# Redesigning a minibinder against prefoldin subunit 6

The target was a KE2-family prefoldin subunit 6 from the fungus *Ceraceosorus*. Prefoldin is a chaperone that passes unfolded proteins to the cytosolic chaperonin. Every structure and every verdict on binding below was computed, and none was measured.

Target sequence: MSKAAAAAAAASASTASSSSHMQQLERSLQKSSVEFQNLQAELEKAVDTRQTLAGQLNENESVLKEFDALPNKGAGAKVYKAMGPVLLQQDPAEAKSNVQKRIDFIQGDIRRAEMLLKELSEKGEKKKEELVRLQSQLQAAATGGPGEGADVEADGAGGI

Starting binder: MNYNVFKVEVGNFLIIMMVPDDASPETKEKIRDFLKSIKKYFEENPDVKVTIESIASFMRIFKIALAKNGLVPEIEIIVIERPQ

This is the structural model for those sequences.
């Protein structure tokens, strides 16, 4: 009782393990595919955010250009800011400084969006490589049943 | 805070509205329409002098209209009066 009985039990366990392994690979492939789709959606949103911020930067820079276009560094021009129900006269240099602070804030947001884009891109590439690997493993499991190894590509490209 | 910028020139004045980016599309459209209406009013009424007081009156009317719709966004308004 015998090496033959142990061999049969081992073969049976190997077959059951192979079928369970293939099911696990299919689940992993499905999960990773969904995650890749989600990363691509997040990337598209981050691209849209970056584009929106770039447009806002341009708009706010146009305001700064209006201050720079004032003759004599704003001498003779009057600048007003709305404070509740009234317009209060404001120093042109202070008003320009406030616009510059907004531009600086937007530039910071652009940098954060660019960092997120890089991160999502890197995650997307890693997930894409994982999908390729899982697909190869699934193909190998589907063709590498009990008769293993005889069925390799003629040009030696590697296993199924 | 990120802002969209809306500008209109009326006489020797430049009216600039900085609107939070998270303001609704409806609010942003109302701002566009309001600035167009100010420009149209002074074009249709050339006898009416463009003054800081008349601009202030339009700004108050606009803020009341926004508040009536429950919209009190943190809009920053700057007016530049250019020398002649």
């Amino acid at each position: 009782m015998s090496k033959a009985a142990a061999a049969a039990a081992a073969a049976s366990a190997s077959t059951a393990s192979s079928s369970s392994h293939m099911q696990q690979l299919e689940r992993s492939l499905q999960k990773s595919s969904v995650e890749f789709q989600n990363l691509q959606a997040e990337l598209e949103k981050a691209v849209d955010t970056r584009q929106t911020l770039a447009g806002q930067l341009n708009e706010n820079e146009s305001v700064l250009k209006e201050f720079d276009a004032l003759p004599n560094k704003g001498a003779g021009a009057k600048v007003y800011k709305a404070m509740g129900p009234v317009l209060l006269q404001q120093d042109p240099a202070e008003a320009k400084s406030n616009v510059q602070k907004r531009i600086d804030f937007i530039q910071g947001d652009i940098r954060r969006a660019e960092m997120l884009l890089k991160e999502l891109s890197e995650k997307g590439e890693k997930k894409k490589e994982e999908l390729v690997r899982l697909q190869s493993q699934l193909q190998a499991a589907a063709t590498g049943g009990p008769g293993e190894g005889a069925d390799v590509e003629a040009d030696g490209a590697g296993g199924i | 805070m990120n802002y969209n910028v809306f500008k209109v020139e009326v006489g020797n004045f430049l009216i600039i509205m900085m609107v939070p980016d998270d303001a609704s599309p409806e609010t942003k459209e109302k701002i566009r329409d309001f600035l167009k209406s100010i420009k149209k009013y002074f074009e249709e009424n050339p006898d009416v002098k463009v003054t800081i007081e008349s601009i202030a009156s339009f700004m108050r009317i606009f803020k009341i209209a926004l508040a009536k719709n429950g919209l009190v966004p943190e809009i920053e308004i700057i007016v530049i009066e250019r020398p002649q």

In its modelled pose, the starting binder lay across both the helices and the strands of the target. Its strand 3 paired with a target strand: binder I77, V79 and E81 bonded through their backbones to target A82, Y80 and K78. Binder E76 formed a salt bridge with target R102, and I80 sat against target F67 and L70. Strand 1 ran past target E59, N60 and S62, with binder K7 bridging to target E66 while binder E9 brought a like charge near it. Helix 2 covered target Y80, P85 and L87, and the loop residue P83 rested on target P71, G76 and A77.

## Trial 1: E76→R + I78→E

With E76→R + I78→E in place, the binder appears to underperform the running best, here the starting design. Both residues sit on strand 3. E76 had paired with target R102, whereas R76 held no lasting contact, probably because two arginines repel. I78 had only grazed the target, and so did E78. The starting design stayed in place.

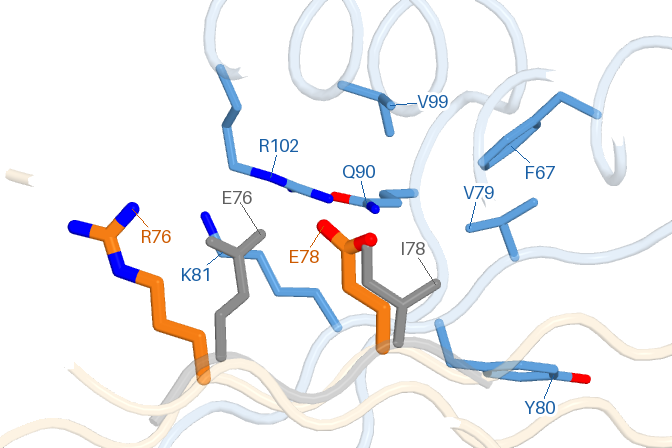
Close-up of E76→R and I78→E near target R102, Y80 and Q90, with the old side chains gray, the new ones orange and the target blue. These views use one predicted model apiece and draw its polar contacts as dashes; only those that persist from model to model count as bonds in the text.

## Trial 2: I52→P + R60→F

Computed scoring of I52→P + R60→F against the target places it above the running best. Both positions are on helix 2. P52 kept the contact with target Y80 but gave up L87, which binder I55 now covered. F60 touched target G84 and P85, where R60 had packed only on P85; an aromatic ring plausibly suits a proline surface better than a charged chain. The pair was carried forward, its separate contributions unresolved.

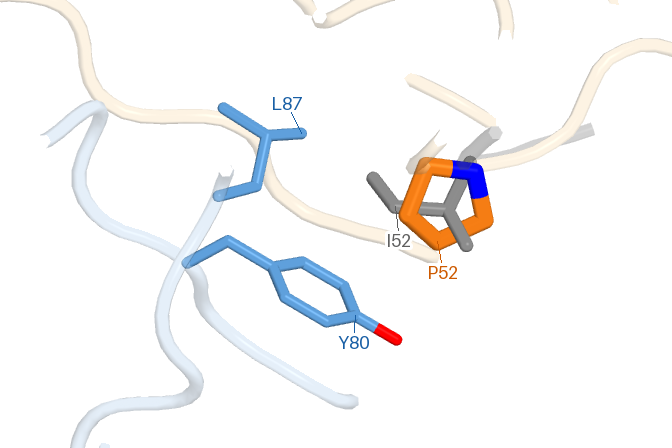
Close-up of I52→P beside target Y80 and L87.

## Trial 3: V79→M + E81→D

Our calculations indicated that V79→M + E81→D disfavored complex formation with the target. On strand 3, M79 kept all of valine's contacts with target Y80 and L87. D81 kept its backbone pairing with target K78 but lost the hydrogen bond to Y80, perhaps because aspartate is shorter. Nearby, binder R82 lost its salt bridge with target E66. Neither change was kept.

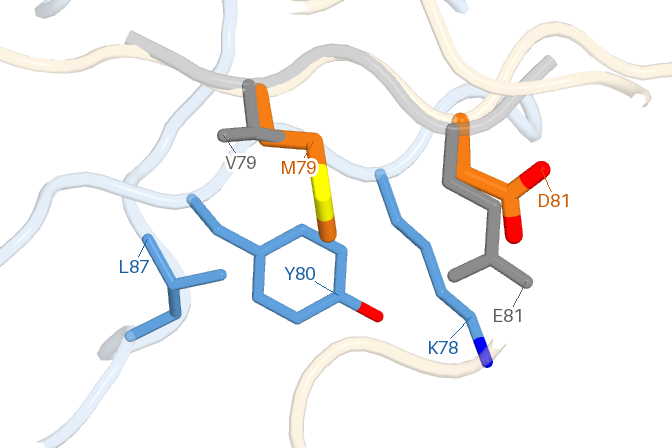
Close-up of V79→M and E81→D beside target K78, Y80 and L87.

## Trial 4: V5→R + V79→N

Upon V5→R + V79→N, the complex with the target was predicted to form much less readily. V5, on strand 1, had packed against target E59, N60 and V63; V79, on strand 3, against Y80 and L87. The model could not place the variant reliably, so its new contacts cannot be read. Polar asparagine may suit the greasy spot by L87 poorly. The running best was unchanged.

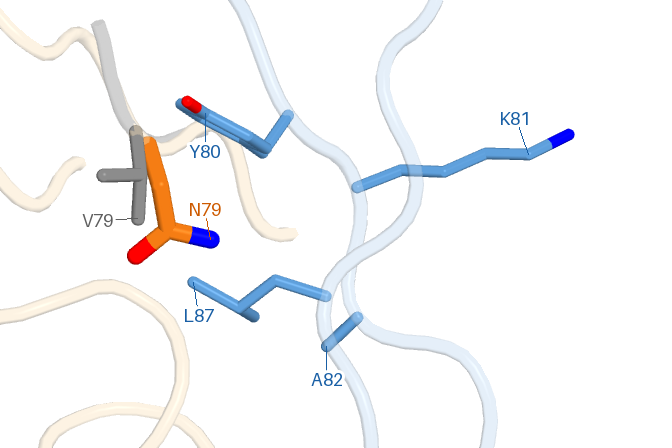
Close-up of V79→N near target Y80, A82 and L87.

## Trial 5: N2→H + V5→T + K7→M + E9→H

The complex between the target and the N2→H + V5→T + K7→M + E9→H variant is predicted to bind more tightly than the running best. In the loop before strand 1, H2 kept N2's hydrogen bond to target D109, added one to Q56, and packed on L53, F105, I106 and D109. On strand 1, T5 kept only the backbone bond to target E59, M7 exchanged polar contacts with S62 and E66 for packing on S62 and V63, and H9 hydrogen-bonded to E66. Swapping an acid for histidine near E66 plausibly eased repulsion, but no single change can be credited. All four were carried forward.

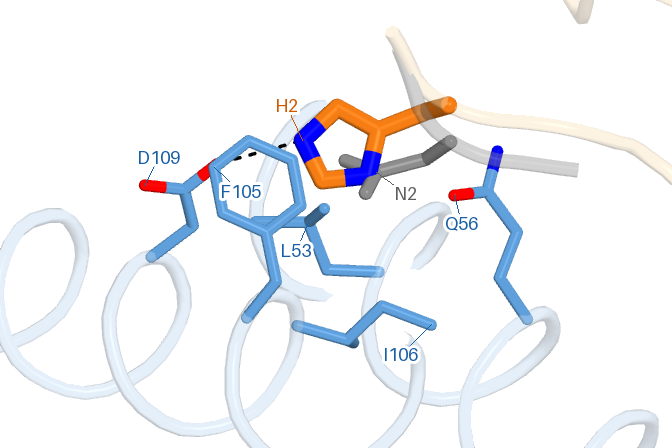
Close-up of N2→H among target L53, Q56, F105, I106 and D109.

## Trial 6: T5→I + P52→V

The T5→I + P52→V variant is predicted to bind less tightly than the running best. I5 regained packing on target E59, N60 and V63 while keeping the backbone bond to E59, and V52, on helix 2, added L87 to its contact with Y80. Binder E81 stopped packing on target K78, a small loss. The contacts do not explain the result, and T5 and P52 remained.

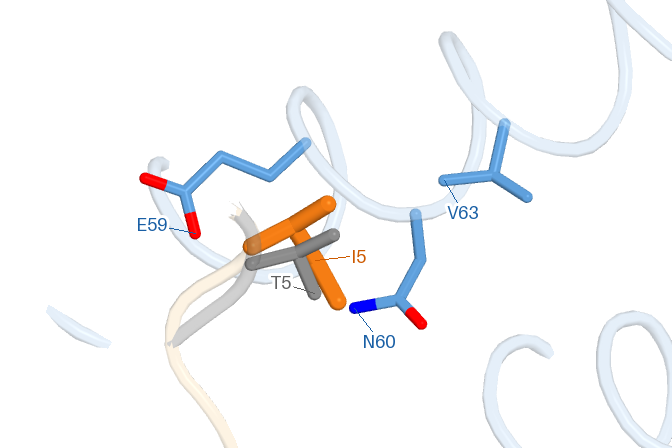
Close-up of T5→I beside target E59, N60 and V63.

## Trial 7: I16→G + A56→W + I77→Q + P83→V

With I16→G + A56→W + I77→Q + P83→V in place, the binder appears to fall far short of the running best. Before the change, I16 on strand 2 met target V63, A56 on helix 2 met V86 and L87, I77 on strand 3 paired with A82, and loop residue P83 lay on P71, G76 and A77. Afterward the predicted placement was too uncertain to interpret. Tryptophan's bulk in place of alanine may have crowded the helix, though any of the four could be responsible. None was retained.

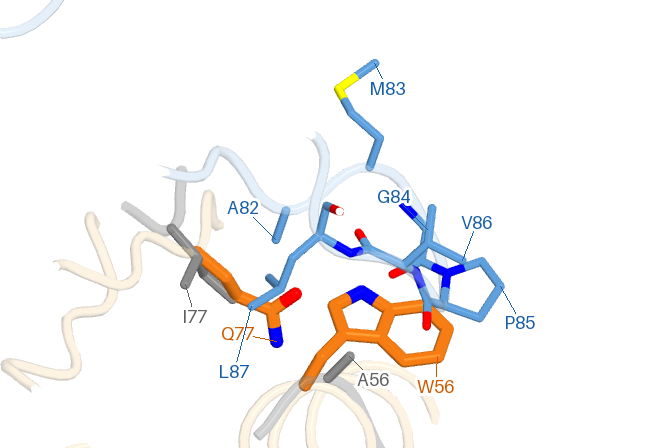
Close-up of A56→W and I77→Q near target A82, V86 and L87, with the variant laid onto the earlier pose.

## Trial 8: I16→N + I80→R

Computed scoring of I16→N + I80→R against the target places it far below the running best. N16 only brushed target V63, which I16 had packed against. On strand 3, R80 gained a salt bridge with target E66 but left F67 and L70. The whole pose shifted, and binder I77 paired with target Y80 instead of A82. Trading two hydrophobic side chains for polar ones probably weakened the modelled hold on this surface. The earlier isoleucines stayed.

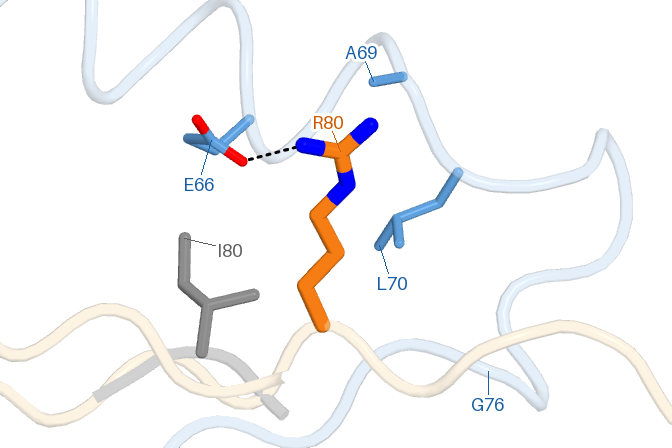
Close-up of I80→R near target E66 and L70, with the old binder laid onto the new pose.

## Trial 9: T5→H + E76→K

Our calculations indicated that T5→H + E76→K strongly disfavored complex formation with the target. H5 hydrogen-bonded to target N60 and packed on V63 and V99, but the backbone bond to E59 disappeared. K76 no longer held target R102, as expected when two positive charges meet. Binder H2 also lost its packing on target L53, I106 and D109. T5 and E76 were kept.

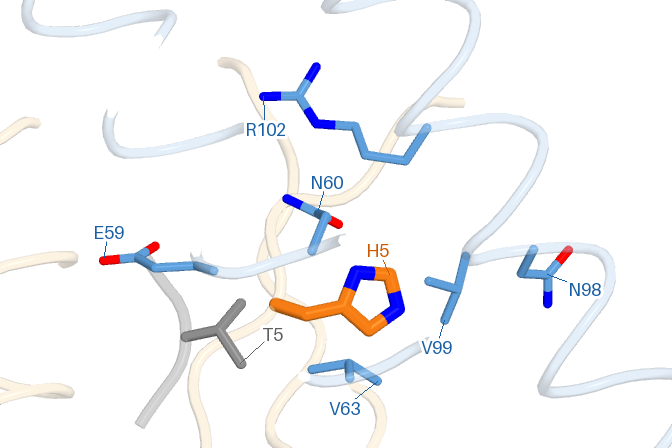
Close-up of T5→H near target E59, N60, V63 and V99.

## Trial 10: H2→Y + L14→A + A56→F + R82→F

Upon H2→Y + L14→A + A56→F + R82→F, the complex with the target was predicted to form less readily. Y2 kept its hydrogen bond to target D109 but lost the one to Q56 and the packing on I106. On strand 2, A14 only skimmed target E66, presumably because alanine is smaller than leucine. F56 added P85 to V86 and L87, and F82, in the loop after strand 3, added E66 to L70. Those gains did not compensate overall, and the running best stood.

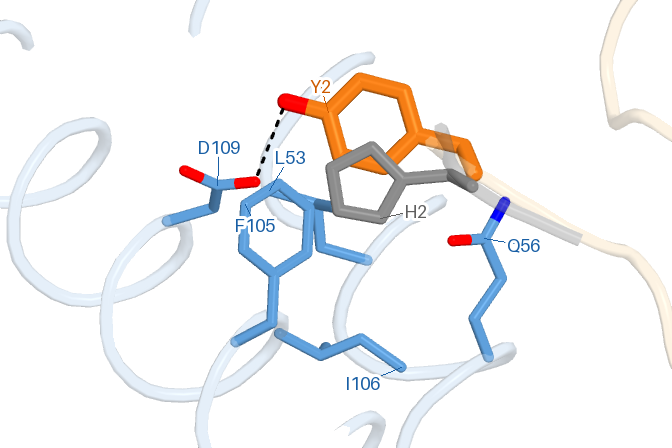
Close-up of H2→Y among target L53, Q56, F105, I106 and D109.

## Trial 11: T5→I + I78→E

The complex between the target and the T5→I + I78→E variant is predicted to bind about as tightly as the running best. I5 again packed on target E59, N60 and V63 and kept the backbone bond to E59. I78 had packed on target K81, while E78 merely skirted Y80 and Q90. Binder H2 lost contact with target L53 and I106, so the gains and losses may have offset each other. With no predicted advantage, the variant was not carried forward.

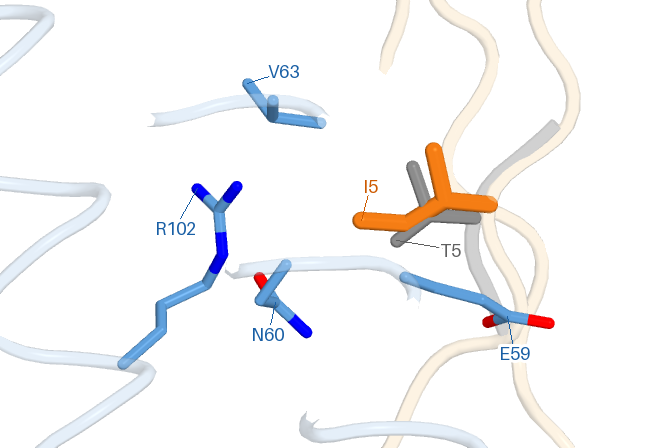
Close-up of T5→I beside target E59, N60, V63 and R102.

## Trial 12: N4→E + R82→E

The N4→E + R82→E variant is expected to bind far less tightly than the running best. On strand 1, N4 had lightly touched target Q56 and E59; E4 put a negative charge beside E59, where repulsion is likely. E82 left target L70 for a salt bridge with K73. Meanwhile binder H2 lost its hydrogen bond to target Q56, and I80 its packing on F67. N4 and R82 remained.

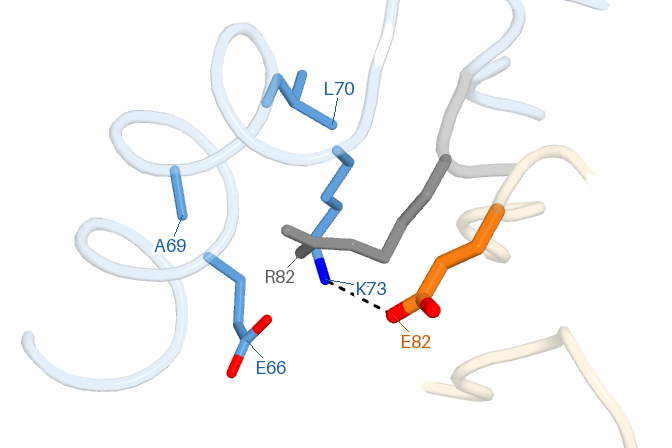
Close-up of R82→E near target E66, L70 and K73.

## Trial 13: H2→I + P83→I

With H2→I + P83→I in place, the binder appears to perform far worse than the running best. I2 touched only target L53; isoleucine's side chain cannot hydrogen-bond, which fits the loss of the bonds to Q56 and D109. I83 gained backbone pairing with target G76 and packing on K78, but left P71. Binder I80 also lost target L70. Neither isoleucine was adopted.

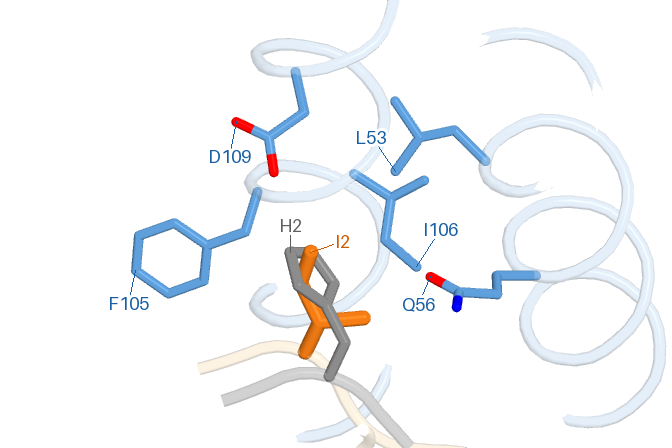
Close-up of H2→I among target L53, Q56, F105, I106 and D109.

## Trial 14: L14→Y + I55→V + I77→L + P83→L

Computed scoring of L14→Y + I55→V + I77→L + P83→L against the target places it far below the running best. The original residues had met target E66, L87, A82 and the P71–G76–A77 patch, respectively. No dependable arrangement emerged for the variant, so the contacts cannot show which change did the damage. All four original residues were kept.

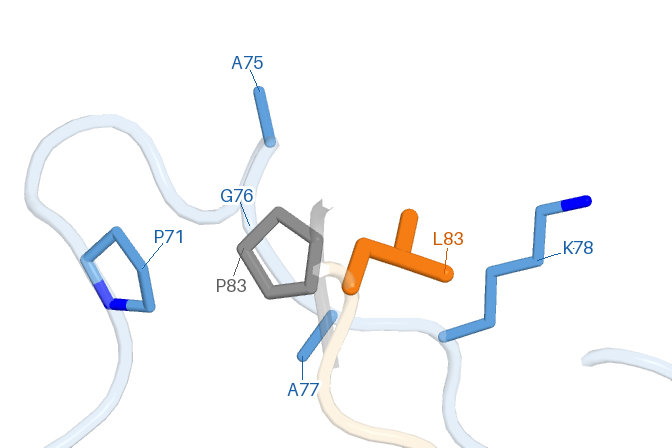
Close-up of P83→L near target P71, G76, A77 and K78.

## Trial 15: M18→W + I78→N

Our calculations indicated that M18→W + I78→N favored complex formation with the target. On strand 2, M18 had packed on target R102 alone; W18 also packed on V99 and hydrogen-bonded to N60. Tryptophan's large, aromatic side chain, which can also hydrogen-bond, plausibly suits this mixed patch. N78 lost the packing on target K81 and made only glancing contacts. Binder T5 gained a hydrogen bond to target N60. Both changes were carried forward.

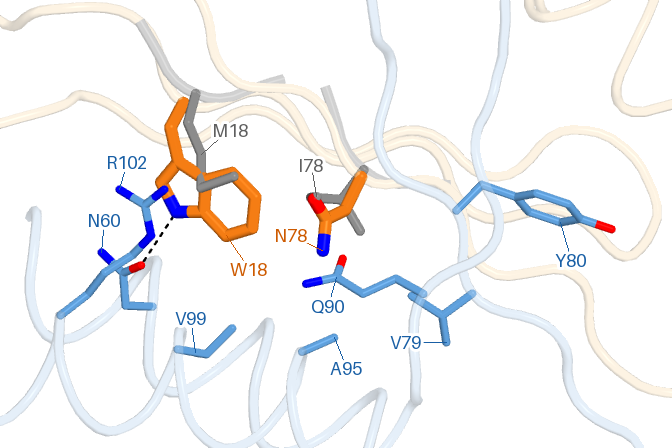
Close-up of M18→W and I78→N near target N60, Q90, A95, V99 and R102.

## Trial 16: N4→D + V10→I + W18→T + N78→T

Upon N4→D + V10→I + W18→T + N78→T, the complex with the target was predicted to form less readily. T18 only grazed target R102, losing N60 and V99, as its smaller size would suggest. D4 hydrogen-bonded to target Q56 but placed a like charge near E59. Position 10 on strand 1 touched nothing steadily before or after, and T78 was as loosely engaged as N78. The running best held.

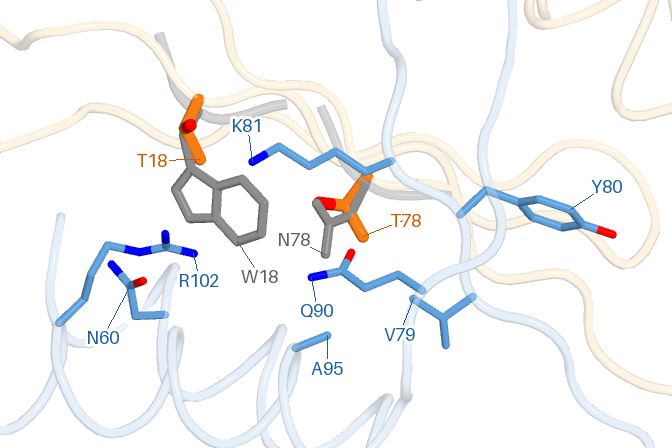
Close-up of W18→T and N78→T near target N60, Y80, Q90 and R102.

## Trial 17: W18→E + A56→L

The complex between the target and the W18→E + A56→L variant is predicted to bind less tightly than the running best. E18 made a salt bridge with target R102 but gave up N60 and V99. L56 added P85 to its contacts with target V86 and L87, while binder F60 lost both G84 and P85. The bulkier leucine may have displaced that phenylalanine. W18 and A56 stayed.

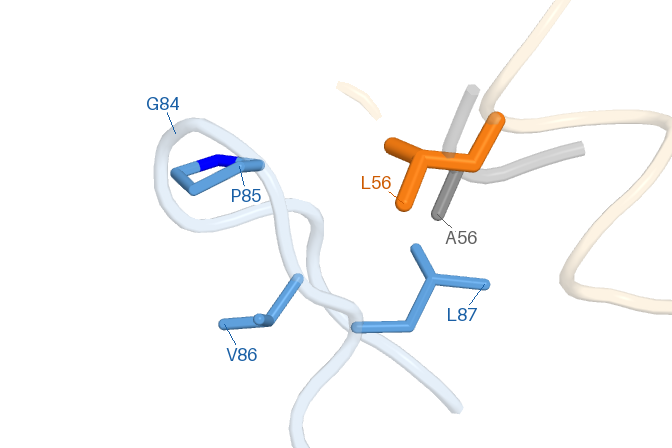
Close-up of A56→L beside target G84, P85, V86 and L87.

## Trial 18: I77→V + I80→E

The I77→V + I80→E variant is predicted to underperform the running best. V77 preserved the pairing and packing with target A82. E80 still packed on target L70 but lost F67 and came close to E66, where like charges probably repel. Binder W18 gained target V63, while A56 lost L87. Neither change was kept.

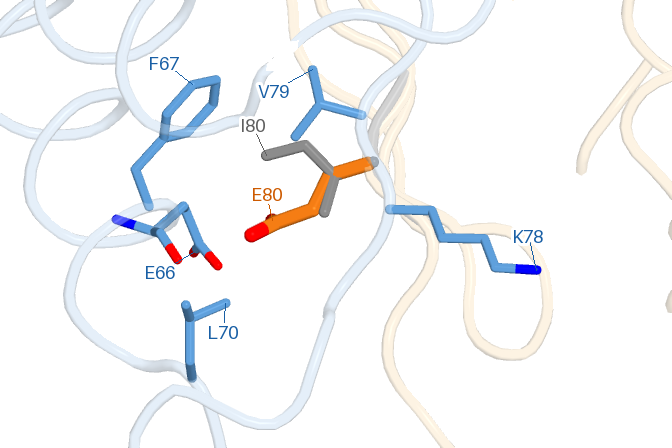
Close-up of I80→E near target E66, F67 and L70.

## The final design

Final binder: MHYNTFMVHVGNFLIIMWVPDDASPETKEKIRDFLKSIKKYFEENPDVKVTPESIASFMFIFKIALAKNGLVPEIEINVIERPQ

The best design overall was the one from trial 15. It combined N2→H, V5→T, K7→M, E9→H, M18→W, I52→P, R60→F and I78→N, and it was predicted to bind far better than the starting design.

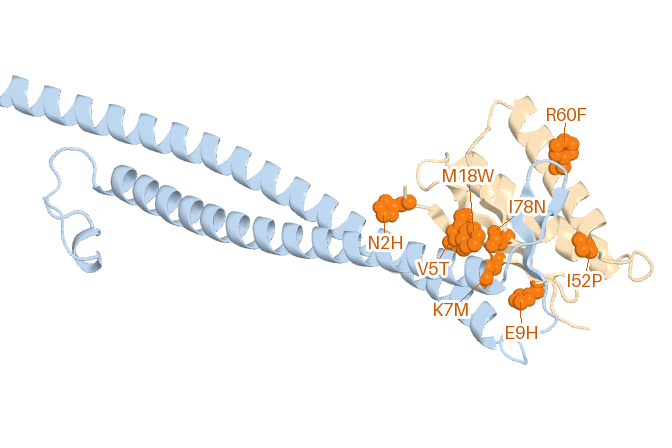
The whole final complex, with the target pale blue, the binder pale orange and the side chains that differ from the start shown as orange spheres.

## What this target wants from a binder

The predictions favor a strand that pairs with target K78, Y80 and A82, with hydrophobic side chains facing the target. I80 belongs against F67 and L70: both variants with a charged replacement fared worse, even the one whose arginine bridged to E66. I16 by V63 and V79 by Y80 and L87 also seem best left as they are, though their replacements were always tested alongside other changes.

Charge matters at the edges. An acid at position 76 suits target R102, and both basic replacements came in losing combinations. Near target E59 and E66, extra acids are best avoided: the variants with an acid at position 4 or 80 all fell behind.

Position 2 favors a side chain that can both pack and hydrogen-bond around Q56, F105 and D109, as histidine does. Position 18 favors tryptophan, which spans N60, V99 and R102; threonine and glutamate each lost part of that contact. On helix 2, a small residue at 56 beside an aromatic at 60 suits the P85–L87 surface, and every larger residue tried at 56 accompanied a poorer prediction. P83 is best left alone, since valine, isoleucine and leucine all appeared in variants predicted to be far worse.

Position 5 tolerates some change: threonine sits in the final design, and isoleucine matched it in one pairing but not in another, while arginine and histidine came only in variants that fared far worse. Position 78 makes only loose contact, so its role remains unclear. Most substitutions were tested in groups, so these are preferences to test one at a time, not settled rules.